# Interface changes in a minibinder against an Actinomyces recombinase

The target is a resolvase/invertase-type recombinase catalytic domain-containing protein from Actinomyces.

Target sequence: MPRTTPTKPAIEDGVIIYTHGQHPAEITQQNAALRRYCQAAGLEVVTEFHDLGQRTNGLDMALRAAEDSCVRYLLTTTWPPTALDAEDALSVSEILDHYHTRLVTVDSQPPQEQPDGSTDDGRRQS

Starting minibinder sequence: VEEEFLYFLMSLSEEEREFYMEQFEELVDKLAEIDPEAAAEALNAFLFAAEELYERGGEEAEEILEDIIDFLSELKYRLARYRRRRR

Predicted starting complex, target first:
């Protein structure tokens, strides 16, 4: 391999998109929302991977890509995927930190603005 | 289209399946030289179809679909790396 690194557009503003869900439509919606976020934020999508159901092979590919591409962020909407328990989720975060890649969650749902008085508003416990 | 191809692959012997998966890989590589975004979209479409079938399949179908999903995932990763290396 040559010593020169030809790729630099993926360094400061580069991201990898990771999506996960139980249905393809959910994953497609997440991907679209994350791409819109990147476009609005001036972030460059280097590549994207996904997992459907209980699979984790997309995450494995995303980790390989983060190591390879020196991207700033791994963007997702929900974390962790259902296939990962808390210990595995922490291990992934540590691996990404080792690559200097930050895991960032971006809410794909429109914000709901509602008064937050119901928690101590009445005598109703809900 | 994608689901029909997957059912075809699942109906084959392991040797036949490997042959057609290699043929598929060659077609993806050709498409990527012409239109790499279309190649990536095609791989995702086949991945979604295979993953949905995996959810519905029995134990035997799961083994075959696992192999197909691994194959498609590796192609997708290689395609992304291949594009980054080409200048």
């Amino acid at each position: 391999m040559p010593r020169t690194t030809p790729t630099k557009p993926a360094i400061e503003d580069g991201v990898i998109i990771y999506t996960h869900g139980q249905h393809p439509a959910e994953i497609t919606q997440q991907n679209a929302a994350l791409r819109r976020y990147c476009q609005a934020a001036g972030l460059e999508v280097v590549t994207e991977f996904h997992d459907l159901g209980q699979r984790t092979n997309g995450l494995d590919m995303a980790l390989r890509a983060a190591e390879d591409s020196c991207v700033r962020y791994l963007l997702t909407t929900t974390w962790p995927p259902t296939a990962l328990d808390a210990e595995d989720a922490l291990s992934v975060s540590e691996i990404l930190d080792h690559y200097h890649t930050r895991l960032v969650t971006v809410d794909s749902q429109p914000p709901q603005e509602q008064p937050d008085g119901s928690t101590d508003d009445g005598r109703r416990q809900s | 289209v994608e689901e029909e191809f997957l059912y075809f692959l699942m109906s084959l012997s392991e040797e036949e399946r490997e042959f057609y998966m290699e043929q598929f890989e060659e077609l993806v590589d050709k498409l990527a030289e012409i239109d790499p975004e279309a190649a990536a979209e095609a791989l995702n479409a086949f991945l979604f179809a295979a993953e949905e079938l995996y959810e519905r399949g029995g134990e035997e179908a799961e083994e075959i679909l696992e192999d197909i999903i691994d194959f498609l995932s590796e192609l997708k990763y290689r395609l992304a790396r291949y594009r980054r290396r080409r200048r």

All structures and binding effects described here are computed, not measured.

## 1. L47V, E55T

In the starting design, the first parent, Leu47 rests against target His50 and Glu55 grazes target Gly53. Introducing L47V and E55T sharply lowers predicted affinity. The mutant has no reliable pose, so there are no contacts to explain the loss or separate the two changes.

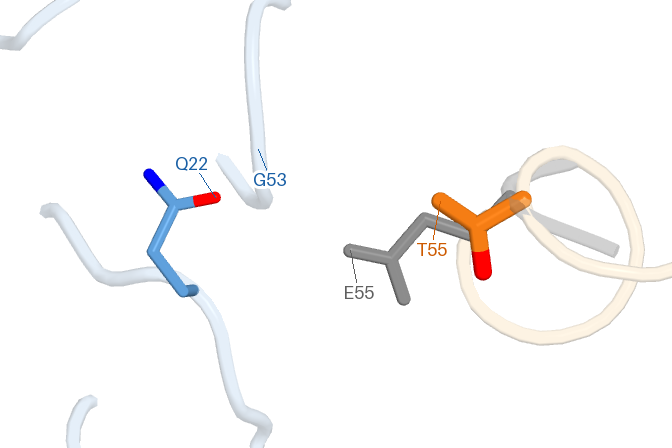
E55T, overlaid on the parent's pose, with the old side chain in gray, the new one in orange, and target Gln22 and Gly53 in blue. Each close-up shows one of several predicted models, with close polar atoms joined by dashes; the description keeps to bonds found in a majority of the models.

## 2. E26R, Y54F

Binder Glu26 has no lasting target contact, and Tyr54 only brushes target Arg55. Predicted engagement of the target intensifies, and this mutant becomes the parent. Arg26 and Phe54 make no new contacts, so the interface does not explain the gain.

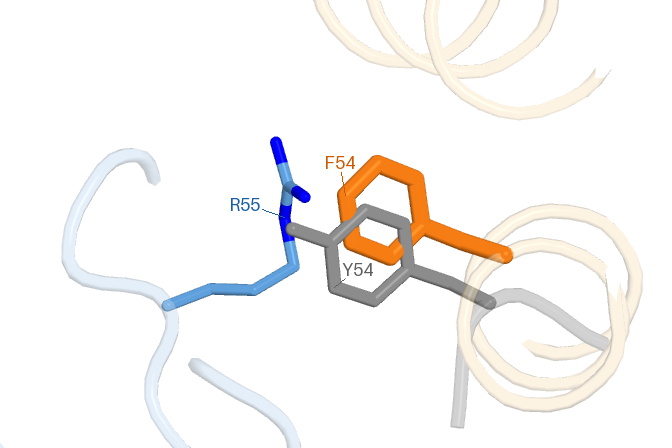
Y54F beside target Arg55.

## 3. E37I, F48N, I69W, Y77Q

Binder Glu37 has no steady partner, Phe48 lies against target Pro24, Ile27 and His50, and Ile69 meets target Arg55. Binder Tyr77 covers target Phe49, Met61, Arg64 and Ala65 and hydrogen-bonds to Asp68. The mutant is predicted to be a far worse binder than the parent. It cannot be placed with confidence, plausibly because smaller polar amides cannot replace the packing of the aromatic rings.

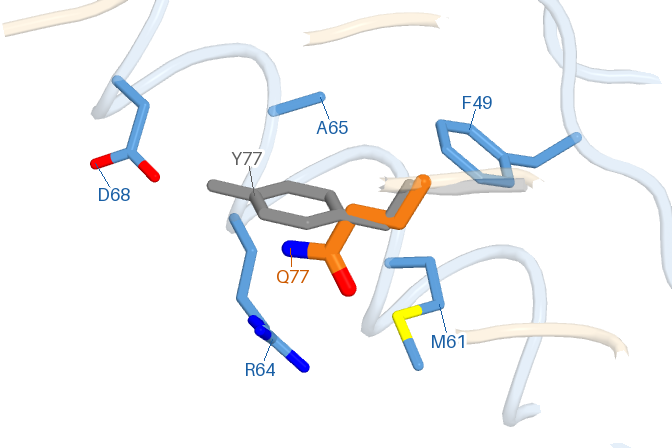
Y77Q, overlaid on the parent's pose, with target Phe49, Met61, Arg64, Ala65 and Asp68.

## 4. I69Y, R83Y

Binder Ile69 leans on target Arg55, and Arg83 hydrogen-bonds to the backbone of target Val46. Following these changes, the target is expected to be bound worse than by the parent. Tyr69 reaches target Arg55 and Asn57, but Tyr83 finds no partner and binder Ser73 leaves target Met61. The lost backbone bond or the bulk at position 69 may be responsible.

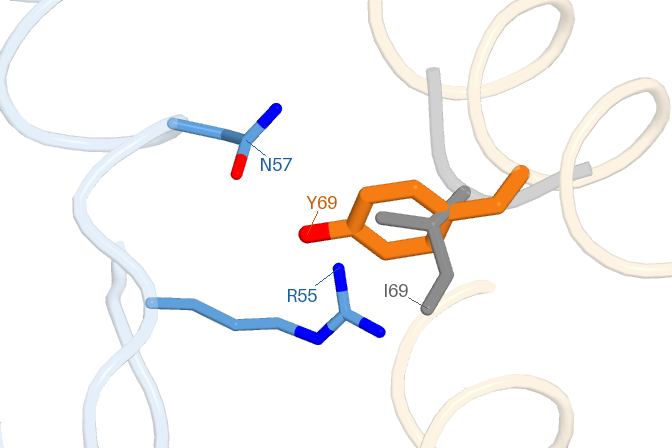
I69Y with target Arg55 and Asn57.

## 5. E51D, E74Y

Binder Glu51 hydrogen-bonds to target His50 and touches Leu52, while binder Glu74 contacts target Met61 and forms a salt bridge with Arg64. Set against the parent, the mutant's computed affinity comes out behind. Asp51 trades the His50 bond for a salt bridge to target Arg55, and Tyr74 merely skims Met61. Losing the charge pair with Arg64 is a likely cost.

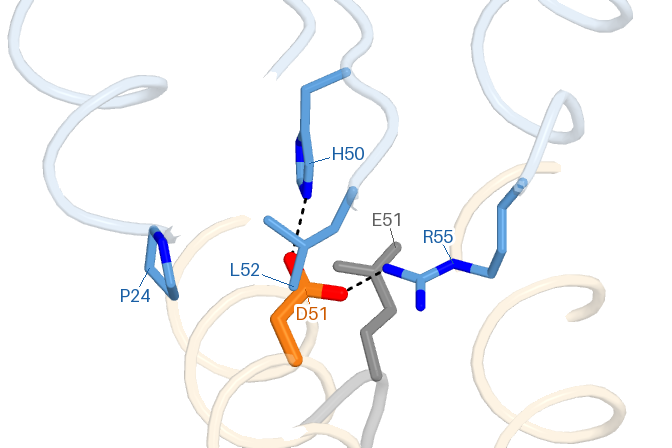
E51D with target Pro24, His50, Leu52 and Arg55.

## 6. F48L, I69V

Binder Phe48 sits on target Pro24, Ile27 and His50, and binder Ile69 on target Arg55. Introducing these smaller side chains lowers modelled affinity. Leu48 keeps the same partners, while Val69 hardly reaches Arg55. Reduced nonpolar surface at either position could account for the decline.

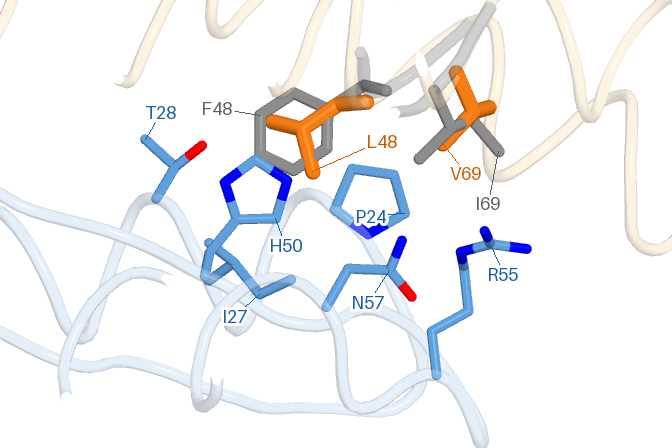
F48L and I69V with target Pro24, Ile27, Thr28, His50, Arg55 and Asn57.

## 7. E51D, F54N, E55L, R81W

Binder Glu51 engages target His50 and Leu52, whereas binder Phe54, Glu55 and Arg81 lightly touch target Arg55, Gly53 and Asp68, respectively. Predicted engagement wanes.

Asp51 adds a salt bridge to target Arg55, Leu55 meets target Leu52, and Trp81 spreads over target Val46, Ala65, Asp68 and Ser69. However, Asn54 has no steady contact, and binder Glu66 loses its salt bridge to Arg55. These losses may outweigh the added packing.

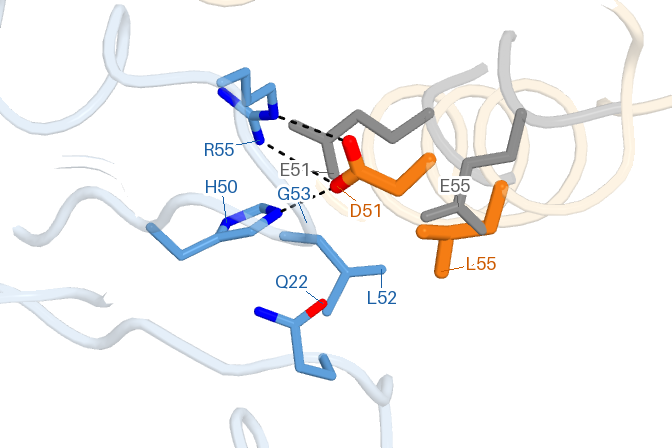
E51D and E55L with target Gln22, His50, Leu52, Gly53 and Arg55.

## 8. E51D, R83E

Binder Glu51 hydrogen-bonds to target His50, and binder Arg83 to the target backbone at Val46. The mutant is modelled as a much worse binder than the parent, with no dependable pose. Because mutants 5 and 7 keep a pose with Asp51, suspicion falls on Glu83. It cannot donate arginine's hydrogen bond and may be repelled by nearby target acids.

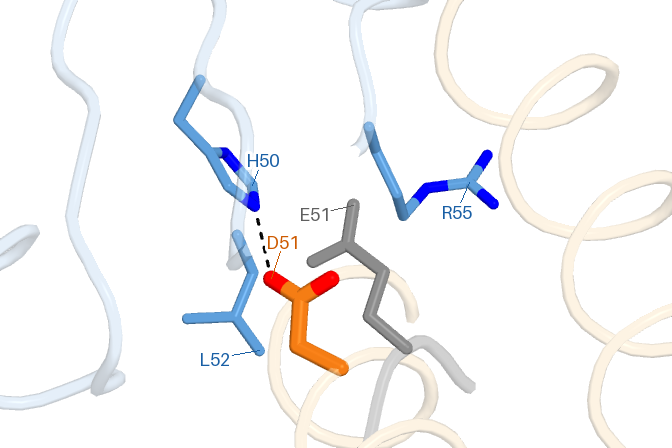
E51D with target His50, Leu52 and Arg55.

## 9. I69V, E74Y

Binder Ile69 contacts target Arg55, and Glu74 touches target Met61 while pairing with Arg64. After both changes, the target is expected to be bound less well than by the parent. Val69 contacts target Arg55 and Asn57, but Tyr74 gives up the salt bridge, as in mutant 5. The repeated loss suggests that position 74 benefits from an acid.

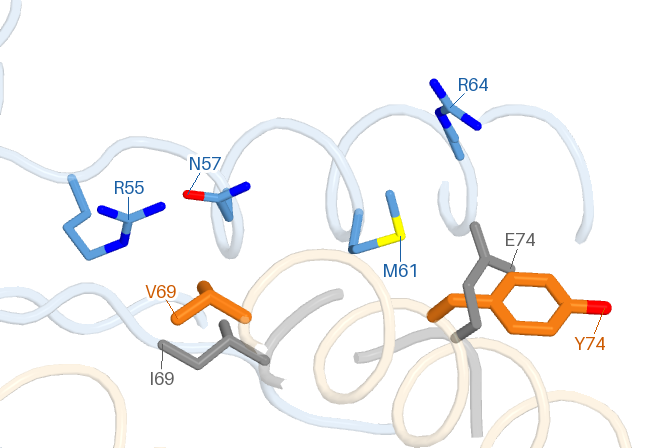
I69V and E74Y with target Arg55, Asn57, Met61 and Arg64.

## 10. E52R, E55M

Binder Glu52 rests on target Pro24, and Glu55 just reaches target Gly53. The mutant's predicted affinity falls behind the parent's. Met55 gains target Leu52, but Arg52 only grazes target Pro24 and Leu52, and binder Glu66 no longer pairs with target Arg55. Looser packing and the missing salt bridge may both contribute.

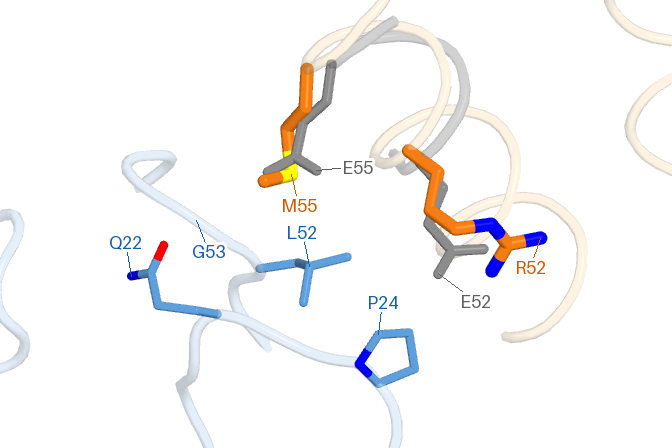
E52R and E55M with target Gln22, Pro24, Leu52 and Gly53.

## 11. F48L, I69K

Binder Phe48 covers target Pro24, Ile27 and His50, and binder Ile69 adjoins target Arg55. Introducing F48L and I69K greatly lowers computed affinity, and no clear pose emerges. Mutant 6 differs only in having valine at position 69 and suffers less, which implicates the lysine. Its positive charge probably repels Arg55.

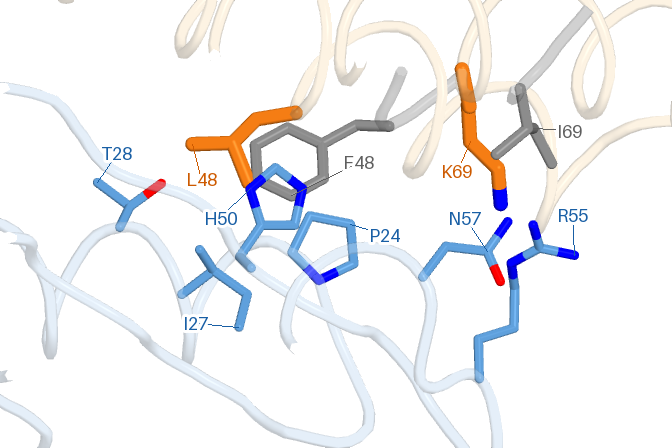
F48L and I69K with target Pro24, Ile27, Thr28, His50, Arg55 and Asn57.

## 12. E66D, S73N

Binder Glu66 forms a salt bridge with target Arg55, while Ser73 hydrogen-bonds to target Asn57 and touches Met61. Modelled engagement intensifies, and both changes pass into the new parent. Asp66 keeps the salt bridge, Asn73 stays on Met61, and binder Asp70 takes over the bond to Asn57. The rearranged polar network may fit better, though neither change can be credited alone.

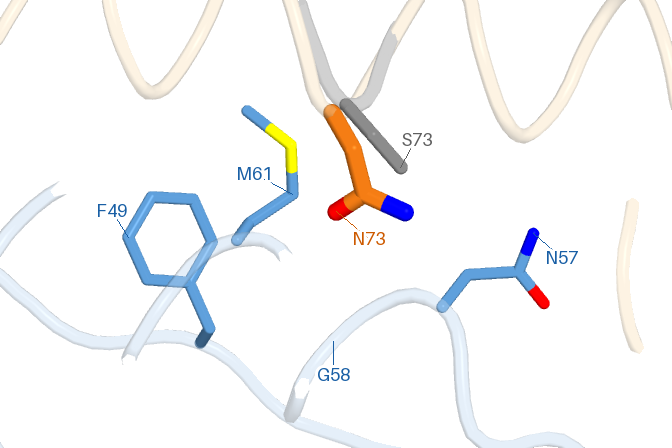
S73N with target Phe49, Asn57, Gly58 and Met61.

## 13. N44Y, I69V, N73W, R84H

Binder Asn44 hydrogen-bonds to target Glu48, Ile69 meets target Arg55, and Asn73 meets target Met61. Binder Arg84 skims target Ile11, Val46, Asp68 and Ser69. Following these changes, the target is predicted to be bound worse than by the parent.

Trp73 spans target Phe49, His50, Asn57, Gly58 and Met61, His84 settles on target Ile11 and Val46, and Val69 retains Arg55. Tyr44 exchanges the Glu48 bond for contact with target His50. The broader packing may not repay the lost hydrogen bond or the cost of accommodating large rings.

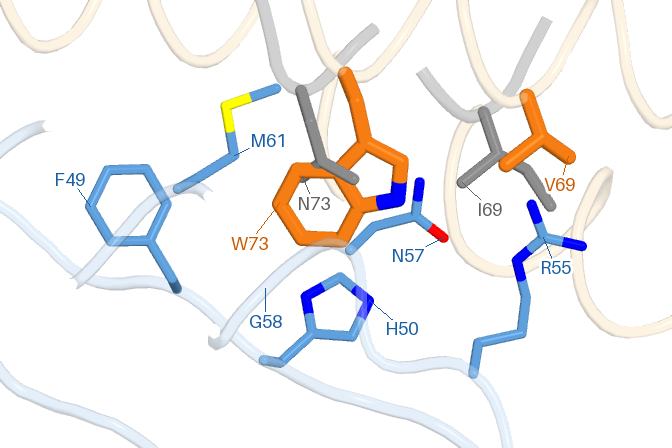
N73W and I69V with target Phe49, His50, Arg55, Asn57, Gly58 and Met61.

## 14. L47Y, N73S

Binder Leu47 lies against target His50, and Asn73 against target Met61. The mutant is computed to be a far worse binder than the parent, and its placement is uncertain. Earlier parents tolerate Ser73, so Tyr47 is the likelier cause. Together with mutant 1, this suggests that leucine's shape matters here.

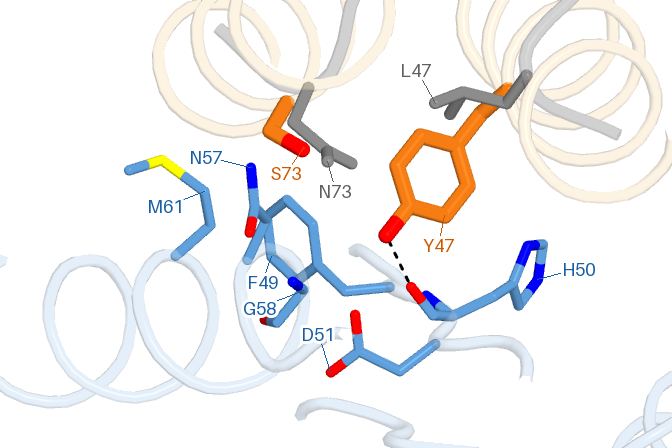
L47Y and N73S with target Phe49, His50, Asp51, Asn57, Gly58 and Met61.

## 15. E51D, E55L, I69V, D70A

Binder Glu51 engages target His50 and Leu52, while binder Glu55 has no steady partner. Ile69 touches target Arg55, and Asp70 hydrogen-bonds to target Asn57. Set against the parent, the mutant's predicted affinity comes out ahead, and all four changes are carried forward.

Asp51 keeps the His50 bond and adds a salt bridge to Arg55, which Val69 still contacts. Leu55 covers target Pro24 and Leu52, and binder Phe54 joins it on Leu52. Ala70 gives up the Asn57 bond, but binder Asn73 supplies one and also reaches target Phe49. Binder Leu47 moves off His50.

The added charge pair and nonpolar cover plausibly drive the gain. Mutant 7 also has Asp51 and Leu55, so their value may depend on context, such as keeping Phe54 and the salt bridge from position 66.

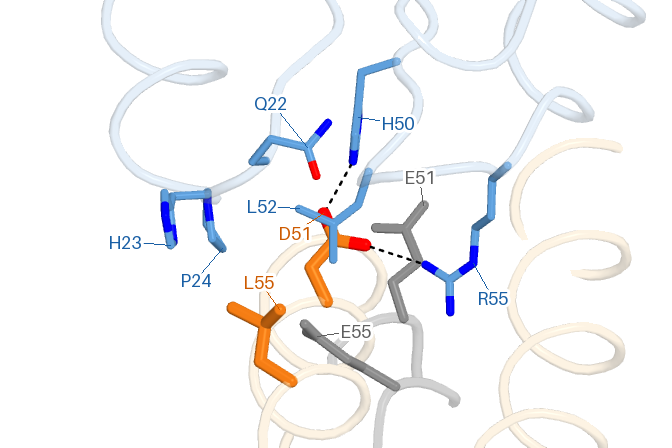
E51D and E55L with target Gln22, His23, Pro24, His50, Leu52 and Arg55.

## 16. D51R, V69L

Binder Asp51 contacts target His50 and Leu52 and pairs with target Arg55, on which binder Val69 also rests. Introducing D51R and V69L steeply lowers predicted affinity and leaves no trustworthy pose. Charge reversal beside Arg55 is the probable cause, although Leu69 may contribute.

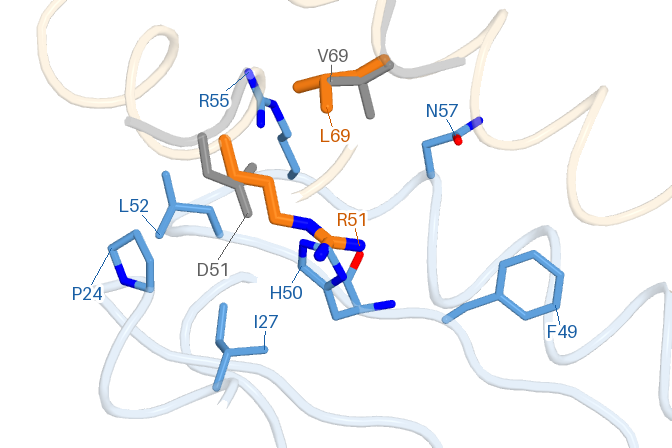
D51R and V69L, overlaid on the parent's pose, with target Pro24, Ile27, Phe49, His50, Leu52, Arg55 and Asn57.

## Resulting design and target preferences

Mutant 15 is the best design, carrying E26R, E51D, Y54F, E55L, E66D, I69V, D70A and S73N. It is predicted to bind far better than the starting design, with a confidently modelled interface.

Final sequence: VEEEFLYFLMSLSEEEREFYMEQFERLVDKLAEIDPEAAAEALNAFLFAADELFLRGGEEAEEILDDIVAFLNELKYRLARYRRRRR

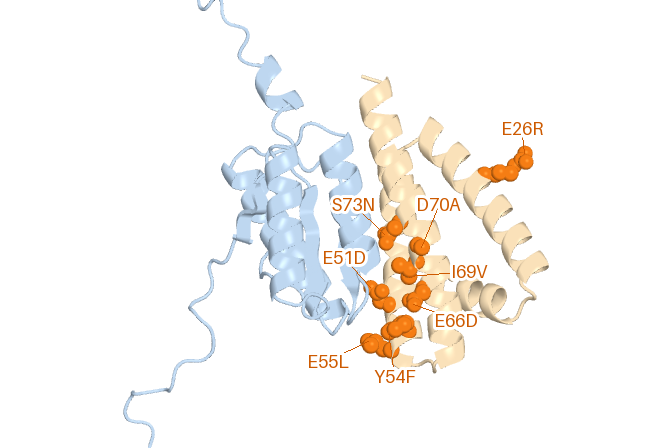
The final complex, with the target in pale blue, the binder in pale orange, and side chains that differ from the start as orange spheres.

The predictions favor an interface built on the binder's third and fourth helices, with acids facing the target's arginines: Asp51 and Asp66 at target Arg55, and Glu74 at target Arg64. In turn, binder Lys76 pairs with target Glu48, and binder Arg81 and Arg84 with target Asp68.

They also favor nonpolar cover. Binder Phe48, Phe54 and Leu55 lie over the patch formed by target Pro24 and Leu52, and the ring of binder Tyr77 over target Phe49, Met61 and Ala65. Binder position 69 suits isoleucine or valine, and position 73 a compact polar residue that can bond to target Asn57.

Because every mutant combines changes, single-position rules remain inferences. The predictions argue against positive charge at binder positions 51 and 69, an acid at 83, large rings at 69, 73 and 74, and the replacement of Leu47, Phe48 or Tyr77.